# Interface edits in a nanobody against a Bacteroidota nucleotidyltransferase domain-containing protein

Target sequence: MNNIISSNIEKIRLFFEMHKIERAFIFGSAVTGEFNEESDLDFLVRFQPDLDPLEKGELWWNLHDKLRDFFNREIDIVTENSLKNPYFIEELNETKELIYEKQD

Starting nanobody (VHH): EVQLVESGGRLVRTGGSLRLSCAASGSTSSIRVNGWFRQAPGKEREVVALILIKYGQMWHADFVKGRFTISRDNAKNTVYLQMNSLKPEDTAVYYCAAISSEGREDYWGQGTQVTVSS

Here is the predicted structure of the unmutated complex.
């Protein structure tokens, strides 16, 4: 697990819990080992299943704000349920690393 | 710094179509997310559609049910909202918004009025 995640894991888990995330991964340069101060921090997330679609959009927007402010860097948050590009899906499957999963 | 200017809002009849535009200027390469929000009189502002610029992922609120489509022309730094099958309940001020990597603030346009008559 990349040090930027492991060093902040308790805060990151709180952000995901507060935004009703069921599970989250990092992917891209944060996993492939070419990570530096200028690199994006890319997240793949799944929202909890019973959310109002309007609420999902608002949570997604707010989560992006919180992560950007916390990490002070470029943040991208992709959701699992709208993935269609096969090259991107293959990249995700090759690089993603689980960092959060909601427990009952 | 990013400035956003919406245009295209007007009066249309129920069932009509309208395309909103939002031109961005300033530090436009730093924009990561564009969004359309709306606020009807006496109601809270609500998210209508979002687009993640790097990966192209789009989200649309359920109440538009495929009637609205967000899109972006990266060469023009312009985001669009195509609005079809308009209903009176779509009457609102529509706001363009952006999340930027270079600021700690979201950027908002001043809004464009959409009015749907019976």
């Amino acid at each position: 697990m990349n040090n930027i995640i492991s060093s902040n894991i308790e805060k990151i888990r709180l952000f995901f819990e507060m935004h009703k995330i069921e599970r989250a991964f990092i992917f891209g340069s944060a996993v492939t080992g070419e990570f530096n101060e200028e690199s994006d921090l890319d997240f793949l997330v799944r929202f909890q299943p019973d959310l109002d679609p309007l609420e999902k959009g608002e949570l997604w927007w707010n989560l992006h704000d919180k992560l950007r402010d916390f990490f002070n860097r470029e943040i991208d948050i992709v959701t699992e349920n709208s993935l269609k590009n096969p090259y991107f899906i293959e990249e995700l499957n090759e690089t993603k690393e689980l960092i959060y999963e909601k427990q009952d | 710094e990013v400035q956003l200017v919406e245009s295209g809002g007007r009066l249309v009849r129920t069932g009509g179509s309208l395309r909103l535009s939002c031109a961005a200027s300033g530090s436009t390469s730093s924009i990561r997310v564009n969004g359309w929000f709306r606020q009807a009189p006496g109601k809270e502002r609500e998210v209508v559609a979002l687009i993640l610029i790097k990966y192209g992922q789009m989200w649309h609120a359920d109440f538009v049910k495929g009637r609205f489509t967000i899109s972006r022309d990266n060469a023009k730094n312009t985001v669009y909202l195509q609005m079809n099958s308009l209903k009176p309940e779509d009457t609102a001020v529509y706001y363009c918004a952006a999340i930027s990597s270079e600021g700690r603030e979201d950027y908002w346009g001043q809004g464009t009025q959409v009015t749907v008559s019976s």

The target site combines a helical face bearing Trp60, Trp61, His64 and Arg68, a strand running through Asp76, Val78 and Thr79, and the nearby acids Asp40 and Asp42. The binder meets it with all three CDR loops and part of its framework.

Structures and binding changes alike come from computational prediction, not measurement. Numbering is sequential along each chain and follows no antibody scheme. Each variant is made from and compared with the current lead, initially the starting nanobody.

## Gly103→Tyr + Arg104→Gln

In the binder's CDR3, Gly103 grazes target Arg68, and Arg104 hydrogen-bonds to the backbone of target Asp69. With both replaced, predicted affinity is sharply down. No reliable pose emerges; losing the hydrogen bond or glycine's flexibility may be responsible.

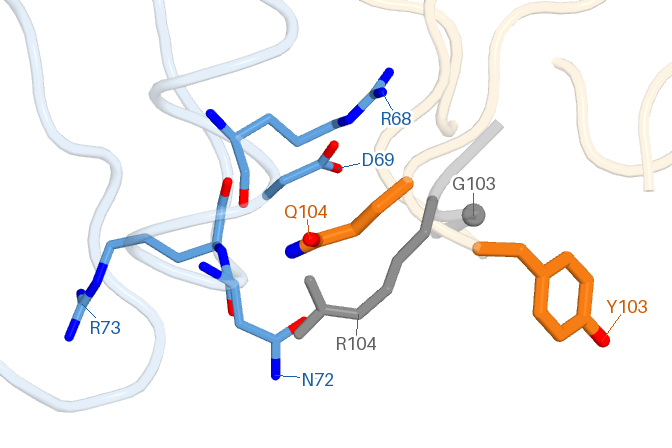
Gly103→Tyr + Arg104→Gln overlaid on the earlier pose near target Arg68 and Asp69, with old side chains gray, new ones orange and target residues blue. The close-ups each come from a single predicted structure, whose polar contacts are dashed; a bond that most other predictions lack is treated as absent in the text.

## Val33→Thr + Arg104→Phe

Binder Val33, in CDR1, rests against target Trp60, Trp61 and His64, while binder Arg104 bonds to target Asp69. If these edits are made, binding is expected to be much poorer. The binder cannot be placed with confidence. Threonine may be too polar for this aromatic patch, and phenylalanine's side chain cannot donate a hydrogen bond.

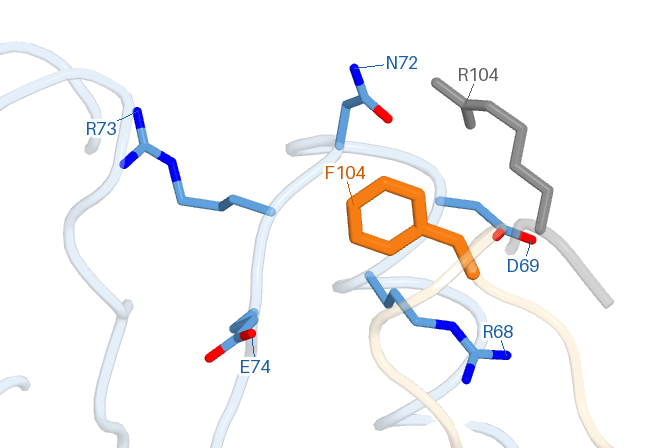
Arg104→Phe near target Arg68, Asp69 and Glu74.

## Ile53→Phe + Lys54→Arg + Gly103→Thr

In the binder's CDR2, Ile53 has no steady partner and Lys54 forms salt bridges with target Asp40 and Asp42; binder Gly103 skims target Arg68. The prediction reads as a large loss in affinity. The pose is uncertain, so contacts offer no explanation, although added bulk at 53 or 103 could distort a loop.

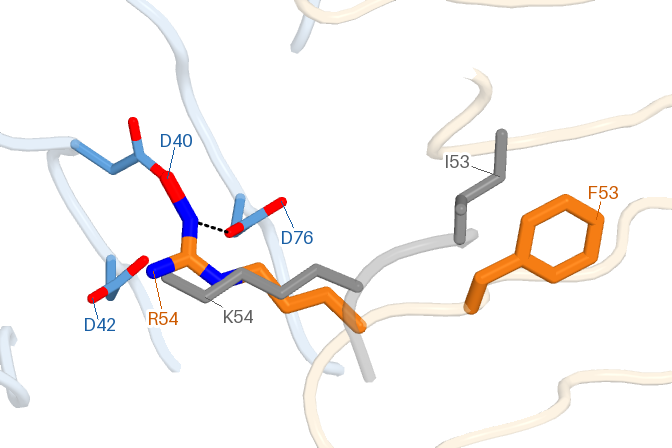
Ile53→Phe + Lys54→Arg beside target Asp40, Asp42 and Asp76.

## Leu50→Tyr + Ile99→Leu + Ser100→Arg

Binder Leu50 covers target Gly57, Trp60 and Trp61. Binder Ile99 contacts target Trp61, His64 and Arg68, the last also brushed by binder Ser100. Against the current lead, the variant is computed to be far worse. No dependable complex results, possibly because tyrosine crowds the target helix.

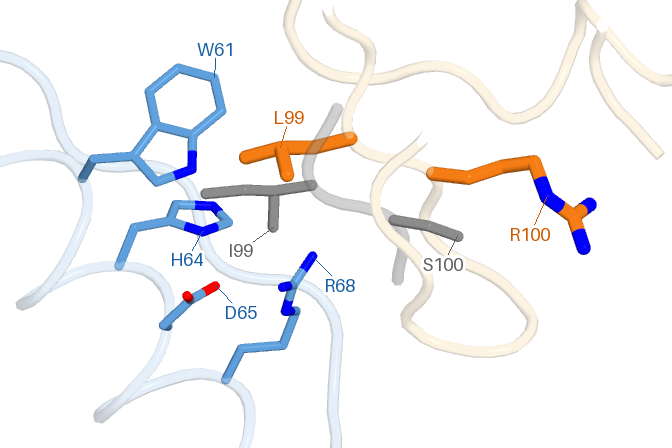
Ile99→Leu + Ser100→Arg near target Trp61, His64 and Arg68.

## Trp59→Arg + Ala98→Leu + Arg104→Val

Binder Trp59 lies on target Pro53, Leu54 and Gly57; binder Ala98 just reaches target Trp61, and binder Arg104 bonds to target Asp69. The effect on predicted binding is to weaken it greatly. The pose is unresolved. Replacing an aromatic ring with a charge over a nonpolar surface is one plausible cost.

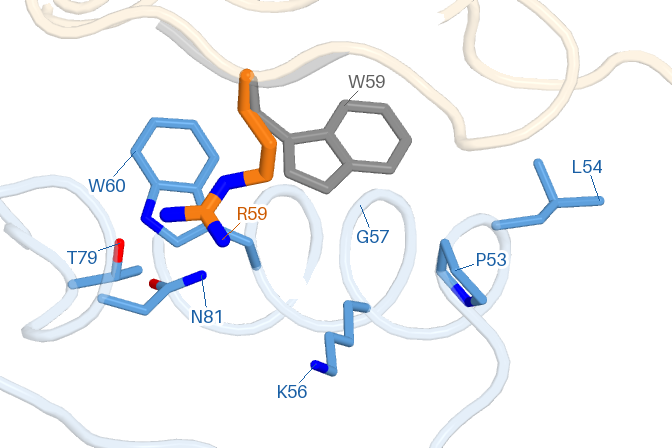
Trp59→Arg overlaid on the earlier pose near target Pro53, Leu54 and Gly57.

## Glu105→Lys + Asp106→Thr

Binder Glu105 grazes target Arg68. Binder Asp106 pairs with that arginine and hydrogen-bonds to target Trp61, but sits near the like charge of target Asp65. This variant is predicted to be a much weaker binder than the current lead. It has no reliable pose; exchanging two acids for a net positive charge may be unfavorable beside the arginine.

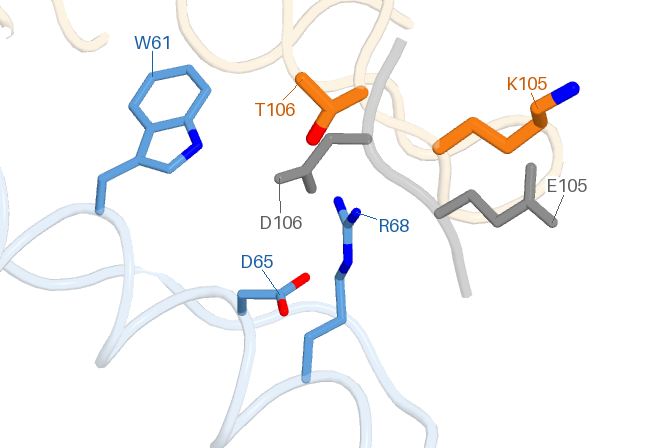
Glu105→Lys + Asp106→Thr near target Trp61, Asp65 and Arg68.

## Gln57→Lys + Ser100→Asp

Binder Gln57, in CDR2, hydrogen-bonds to the backbone and side chain of target Thr79, while binder Ser100 skims target Arg68. Computed affinity falls steeply. The binder's placement is uncertain, but lysine's inability to accept hydrogen bonds could matter here.

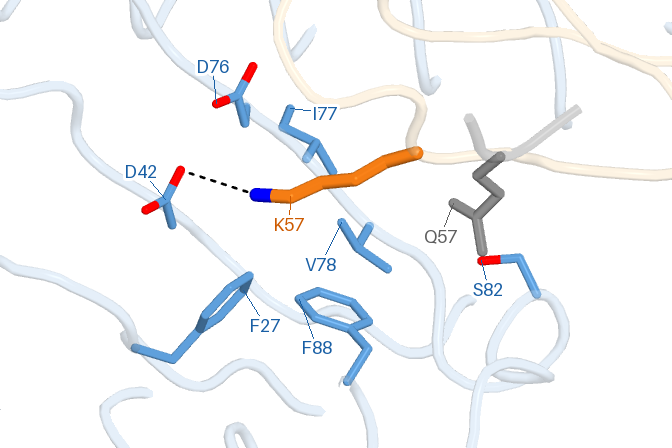
Gln57→Lys near target Asp76, Val78 and Ser82.

## Ile99→Leu + Ser101→Gly

Binder Ile99 sits against target Trp61, His64 and Arg68, and binder Ser101 against target Glu74. With these edits, binding is expected to be far poorer. No trustworthy pose is found. Altered branching and a looser backbone might unsettle CDR3, and the starting nanobody remains the current lead.

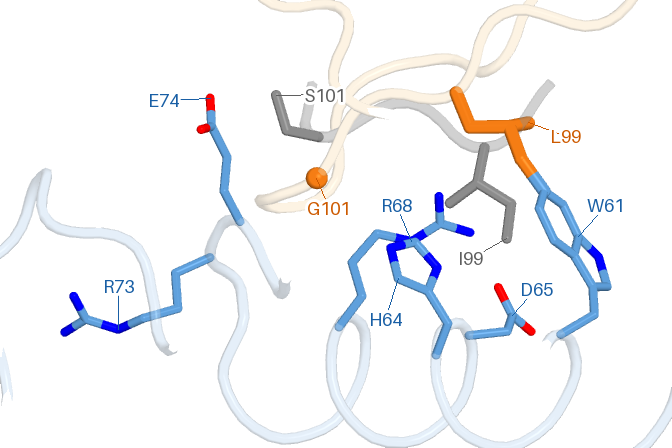
Ile99→Leu + Ser101→Gly near target Trp61, His64, Arg68 and Glu74.

## Val33→Leu + Lys54→Arg + Glu105→Gly

Binder Val33 contacts target Trp60, Trp61 and His64; binder Lys54 bridges target Asp40 and Asp42; binder Glu105 grazes target Arg68. The prediction points to a large gain in affinity, and all three edits enter the current lead.

Binder Arg54 keeps both salt bridges and adds target Asp76, plausibly because its broad guanidinium group spans the acidic cluster. Binder Leu33 contacts target Trp61 and His64. Target Arg68 loses its salt bridge with binder Asp106 but gains a backbone hydrogen bond from binder Ser101. No single edit can be credited, and Lys54→Arg earlier accompanied a loss with different partners.

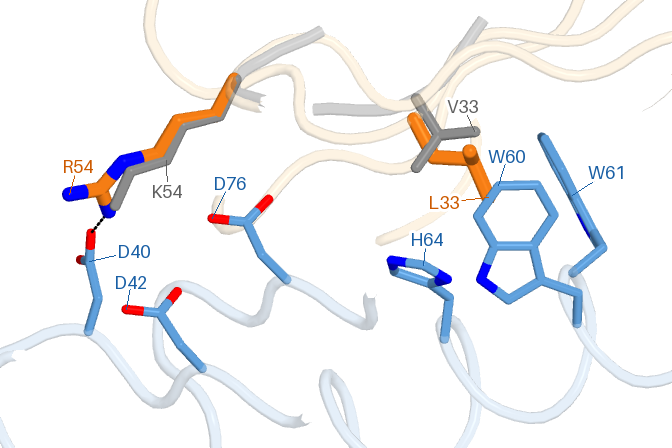
Val33→Leu + Lys54→Arg with target Asp40, Asp42, Trp61, His64 and Asp76.

## Leu33→Thr + Leu52→Ile + Arg54→Lys

Binder Leu33 touches target Trp61 and His64, binder Leu52 touches target Trp60, Asp76 and Val78, and binder Arg54 spans the acidic cluster. Relative to the current lead, modelled binding is far worse. The new threonine and isoleucine reach only target Trp60, and lysine loses the bridge to target Asp76, suggesting poorer packing and charge pairing together.

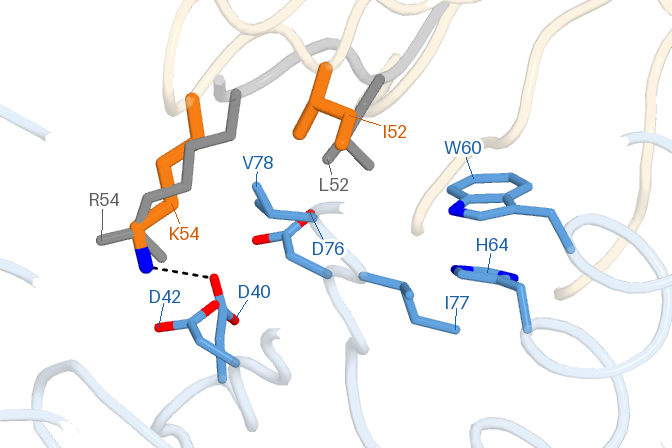
Leu52→Ile + Arg54→Lys with target Asp40, Asp42, Trp60, Asp76 and Val78.

## Leu33→Phe + Tyr55→Glu

Binder Leu33 meets target Trp61 and His64. Binder Tyr55 lies against target Phe27, Asp76, Val78 and Phe88 and hydrogen-bonds to target Asp42. These edits greatly weaken predicted binding. No pose is dependable; glutamate probably sacrifices aromatic packing while bringing negative charge to an acidic surface.

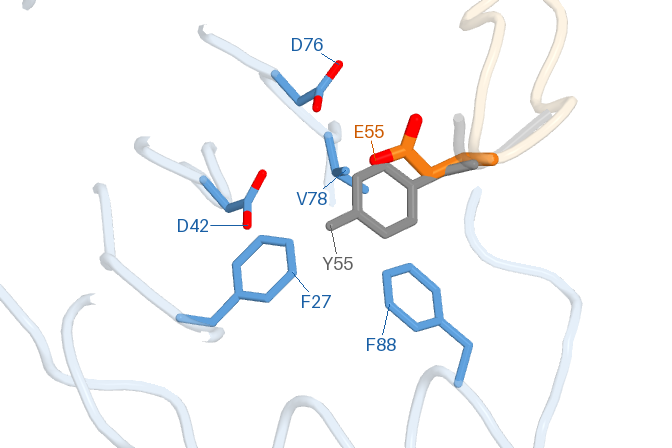
Tyr55→Glu overlaid on the earlier pose near target Phe27, Asp42, Asp76 and Phe88.

## Leu52→Thr + Gly105→Tyr

Binder Leu52 spans target Trp60, Asp76 and Val78, whereas binder Gly105 hardly meets target Arg68. The variant is modelled as a much weaker binder than the current lead. Threonine retains only target Trp60, suggesting it is too short, and tyrosine stays peripheral. Target Arg68 regains its bridge to binder Asp106 but loses its bond to binder Ser101.

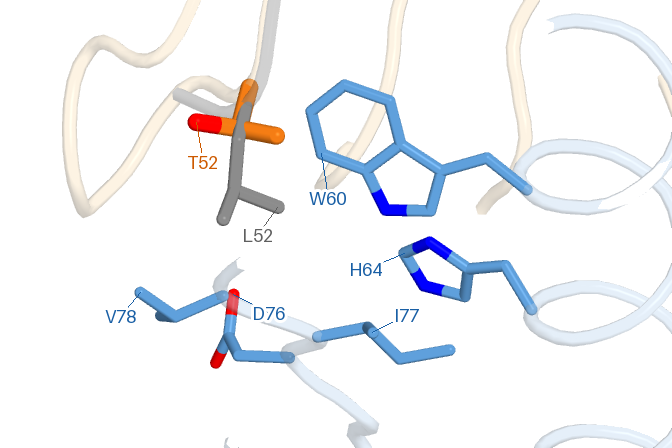
Leu52→Thr with target Trp60, Asp76 and Val78.

## Arg32→Ile + Leu50→Tyr + Gln57→Leu

Binder Arg32 bridges target Asp40 and Glu74, binder Leu50 covers target Gly57, Trp60 and Trp61, and binder Gln57 bonds to target Thr79. Predicted affinity drops sharply. The complex is unresolved, with lost polar partners and crowding by tyrosine both possible causes.

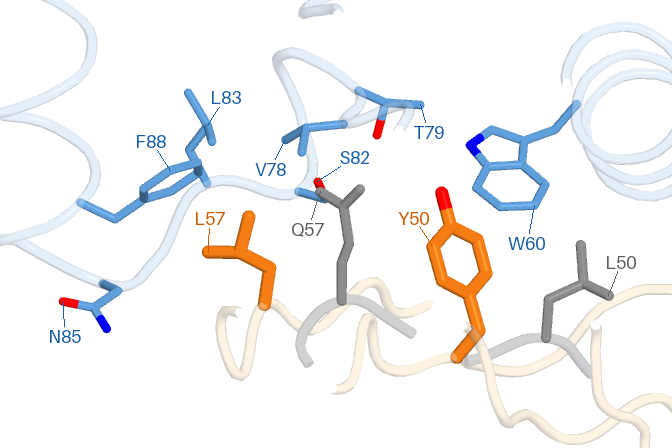
Leu50→Tyr + Gln57→Leu near target Trp60, Thr79 and Ser82.

## Trp59→Leu + Ser100→Lys + Gly103→Gln

Binder Trp59 covers target Leu54, Gly57 and Trp60. Binder Ser100 makes a backbone hydrogen bond to target Arg68, which binder Gly103 grazes. Once these edits are made, binding is expected to be much poorer. Leucine contacts target Lys56 instead of Leu54, binder positions 100 and 101 lose their bonds to target Arg68, and binder Ile99 leaves target His64. Both the smaller side chain and a disturbed CDR3 may contribute.

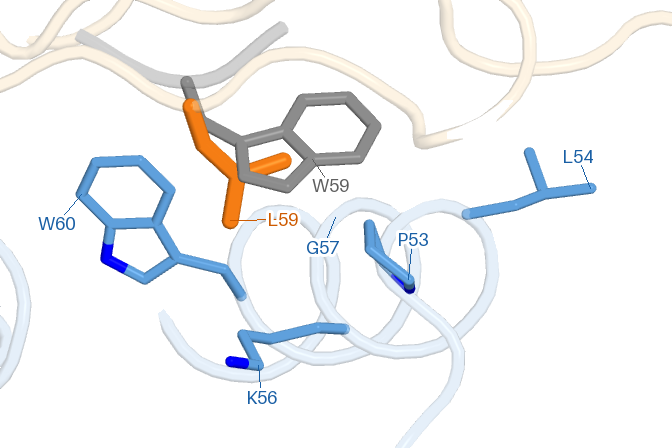
Trp59→Leu with target Leu54, Lys56, Gly57 and Trp60.

## Leu33→Val + Met58→Leu

Binder Leu33 rests on target Trp61 and His64, while binder Met58 only brushes target Trp60 and Ser82. The computed result suggests a large loss in affinity. Without a reliable pose the cause is unclear, although valine's shorter reach is a candidate.

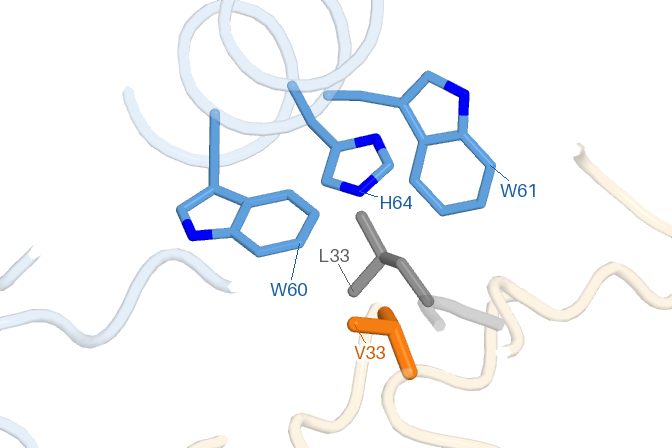
Leu33→Val beside target Trp60, Trp61 and His64.

## Leu33→Val + Arg54→Lys + Glu102→Ser

Binder Leu33 meets the aromatic patch, binder Arg54 the acidic cluster, and binder Glu102 the edge of target Arg68. Compared with the current lead, predicted binding is far worse. Valine keeps leucine's partners, but lysine loses the bridge to target Asp76, and binder Trp59 leaves target Leu54. This supports a role for the leucine and arginine pair without isolating it.

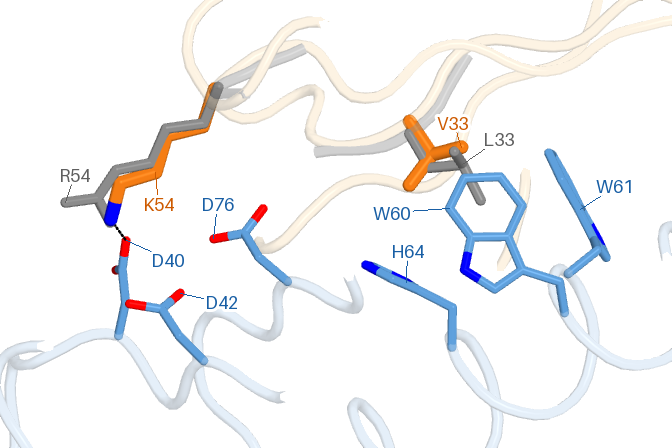
Leu33→Val + Arg54→Lys with target Asp40, Asp42, Trp61, His64 and Asp76.

## Gln57→Glu + Asp106→Thr

Binder Gln57 bonds to target Thr79 and touches target Trp60 and Ser82; binder Asp106 sits near target Asp65. The edits strengthen predicted binding, and both pass into the current lead.

Glutamate keeps the bonds to target Thr79 and adds one to target Ser82, as suits a carboxylate among hydroxyl donors. Threonine replaces a likely repulsion with a hydrogen bond to target Asp65. Either could explain the gain. Asp106→Thr earlier accompanied a loss, but alongside Glu105→Lys and when the aspartate still bridged target Arg68.

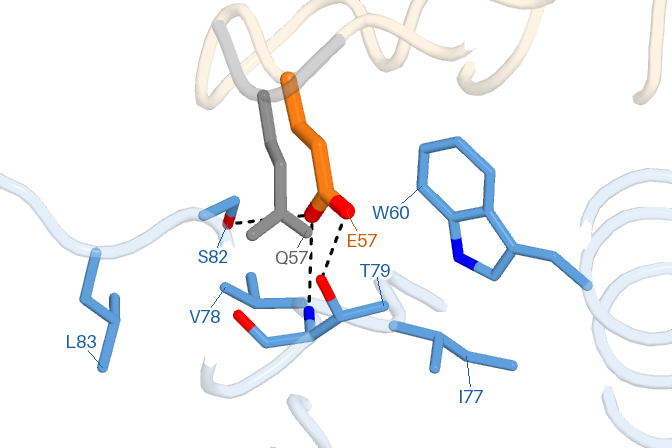
Gln57→Glu with target Trp60, Thr79 and Ser82.

## Leu52→Asp + Glu57→Leu

Binder Leu52 contacts target Trp60, Asp76 and Val78, and binder Glu57 bonds to target Thr79 and Ser82. This variant is predicted to bind much more weakly than the current lead. Aspartate brings a like charge near target Asp76, while leucine touches target Val78 and Ser82 without hydrogen bonds. Each position appears to receive unsuitable chemistry.

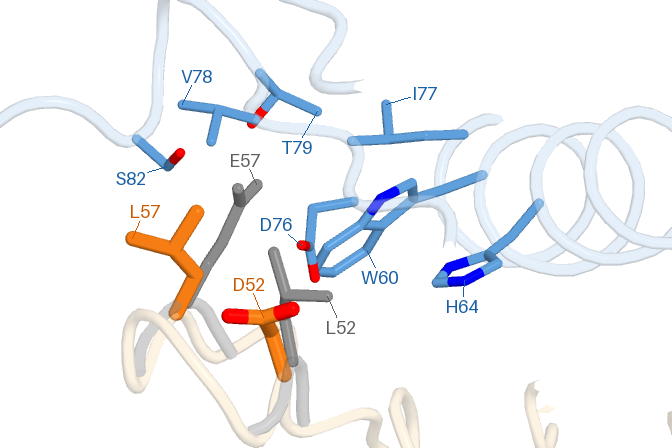
Leu52→Asp + Glu57→Leu with target Trp60, Asp76, Val78, Thr79 and Ser82.

## Glu57→Gln + Gly103→Tyr

Binder Glu57 bonds to target Thr79 and Ser82, and binder Gly103 skims target Arg68. Modelled affinity is down by a wide margin. Glutamine loses target Ser82, and although tyrosine gains a backbone hydrogen bond to target Arg68, binder Thr106 loses its bond to target Asp65. Either loss may contribute.

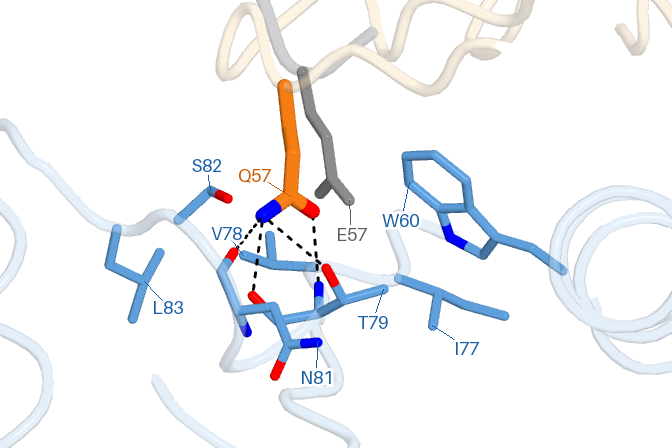
Glu57→Gln with target Trp60, Thr79 and Ser82.

## Val33→Leu + Lys54→Arg + Gln57→Glu + Glu105→Gly + Asp106→Thr

The best design overall carries these five edits. Its interface is confidently modelled, and its predicted binding is far better than that of the starting nanobody.

Final sequence: EVQLVESGGRLVRTGGSLRLSCAASGSTSSIRLNGWFRQAPGKEREVVALILIRYGEMWHADFVKGRFTISRDNAKNTVYLQMNSLKPEDTAVYYCAAISSEGRGTYWGQGTQVTVSS

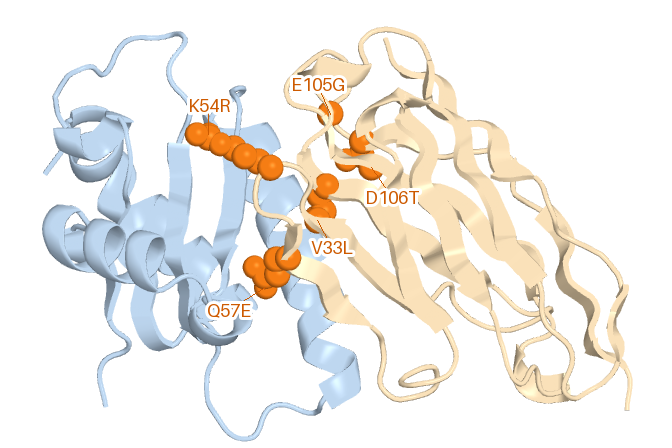
The final complex, with the target pale blue, the binder pale orange and side chains that differ from the start as orange spheres.

## What the target asks of a binder

The predictions favor nonpolar cover around target Trp60 and Trp61, supplied by binder Leu33, Leu50, Leu52, Trp59 and Ile99, with binder Tyr55 against target Phe27 and Phe88. Shape seems to matter, since even conservative swaps at 33, 52 and 99 occur in variants with large predicted losses.

Around this core, they favor matched polar groups: binder Arg54 for target Asp40, Asp42 and Asp76; binder Arg32 for target Glu74; an acceptor such as binder Glu57 for target Thr79 and Ser82; and a neutral hydroxyl, binder Thr106, beside target Asp65.

They disfavor variants with acids at binder positions 52 or 55, tyrosine at 50, lysine or leucine at 57, or replacements for Trp59, Gly103 or Arg104. Because every variant combines edits, these preferences for individual positions remain inferences.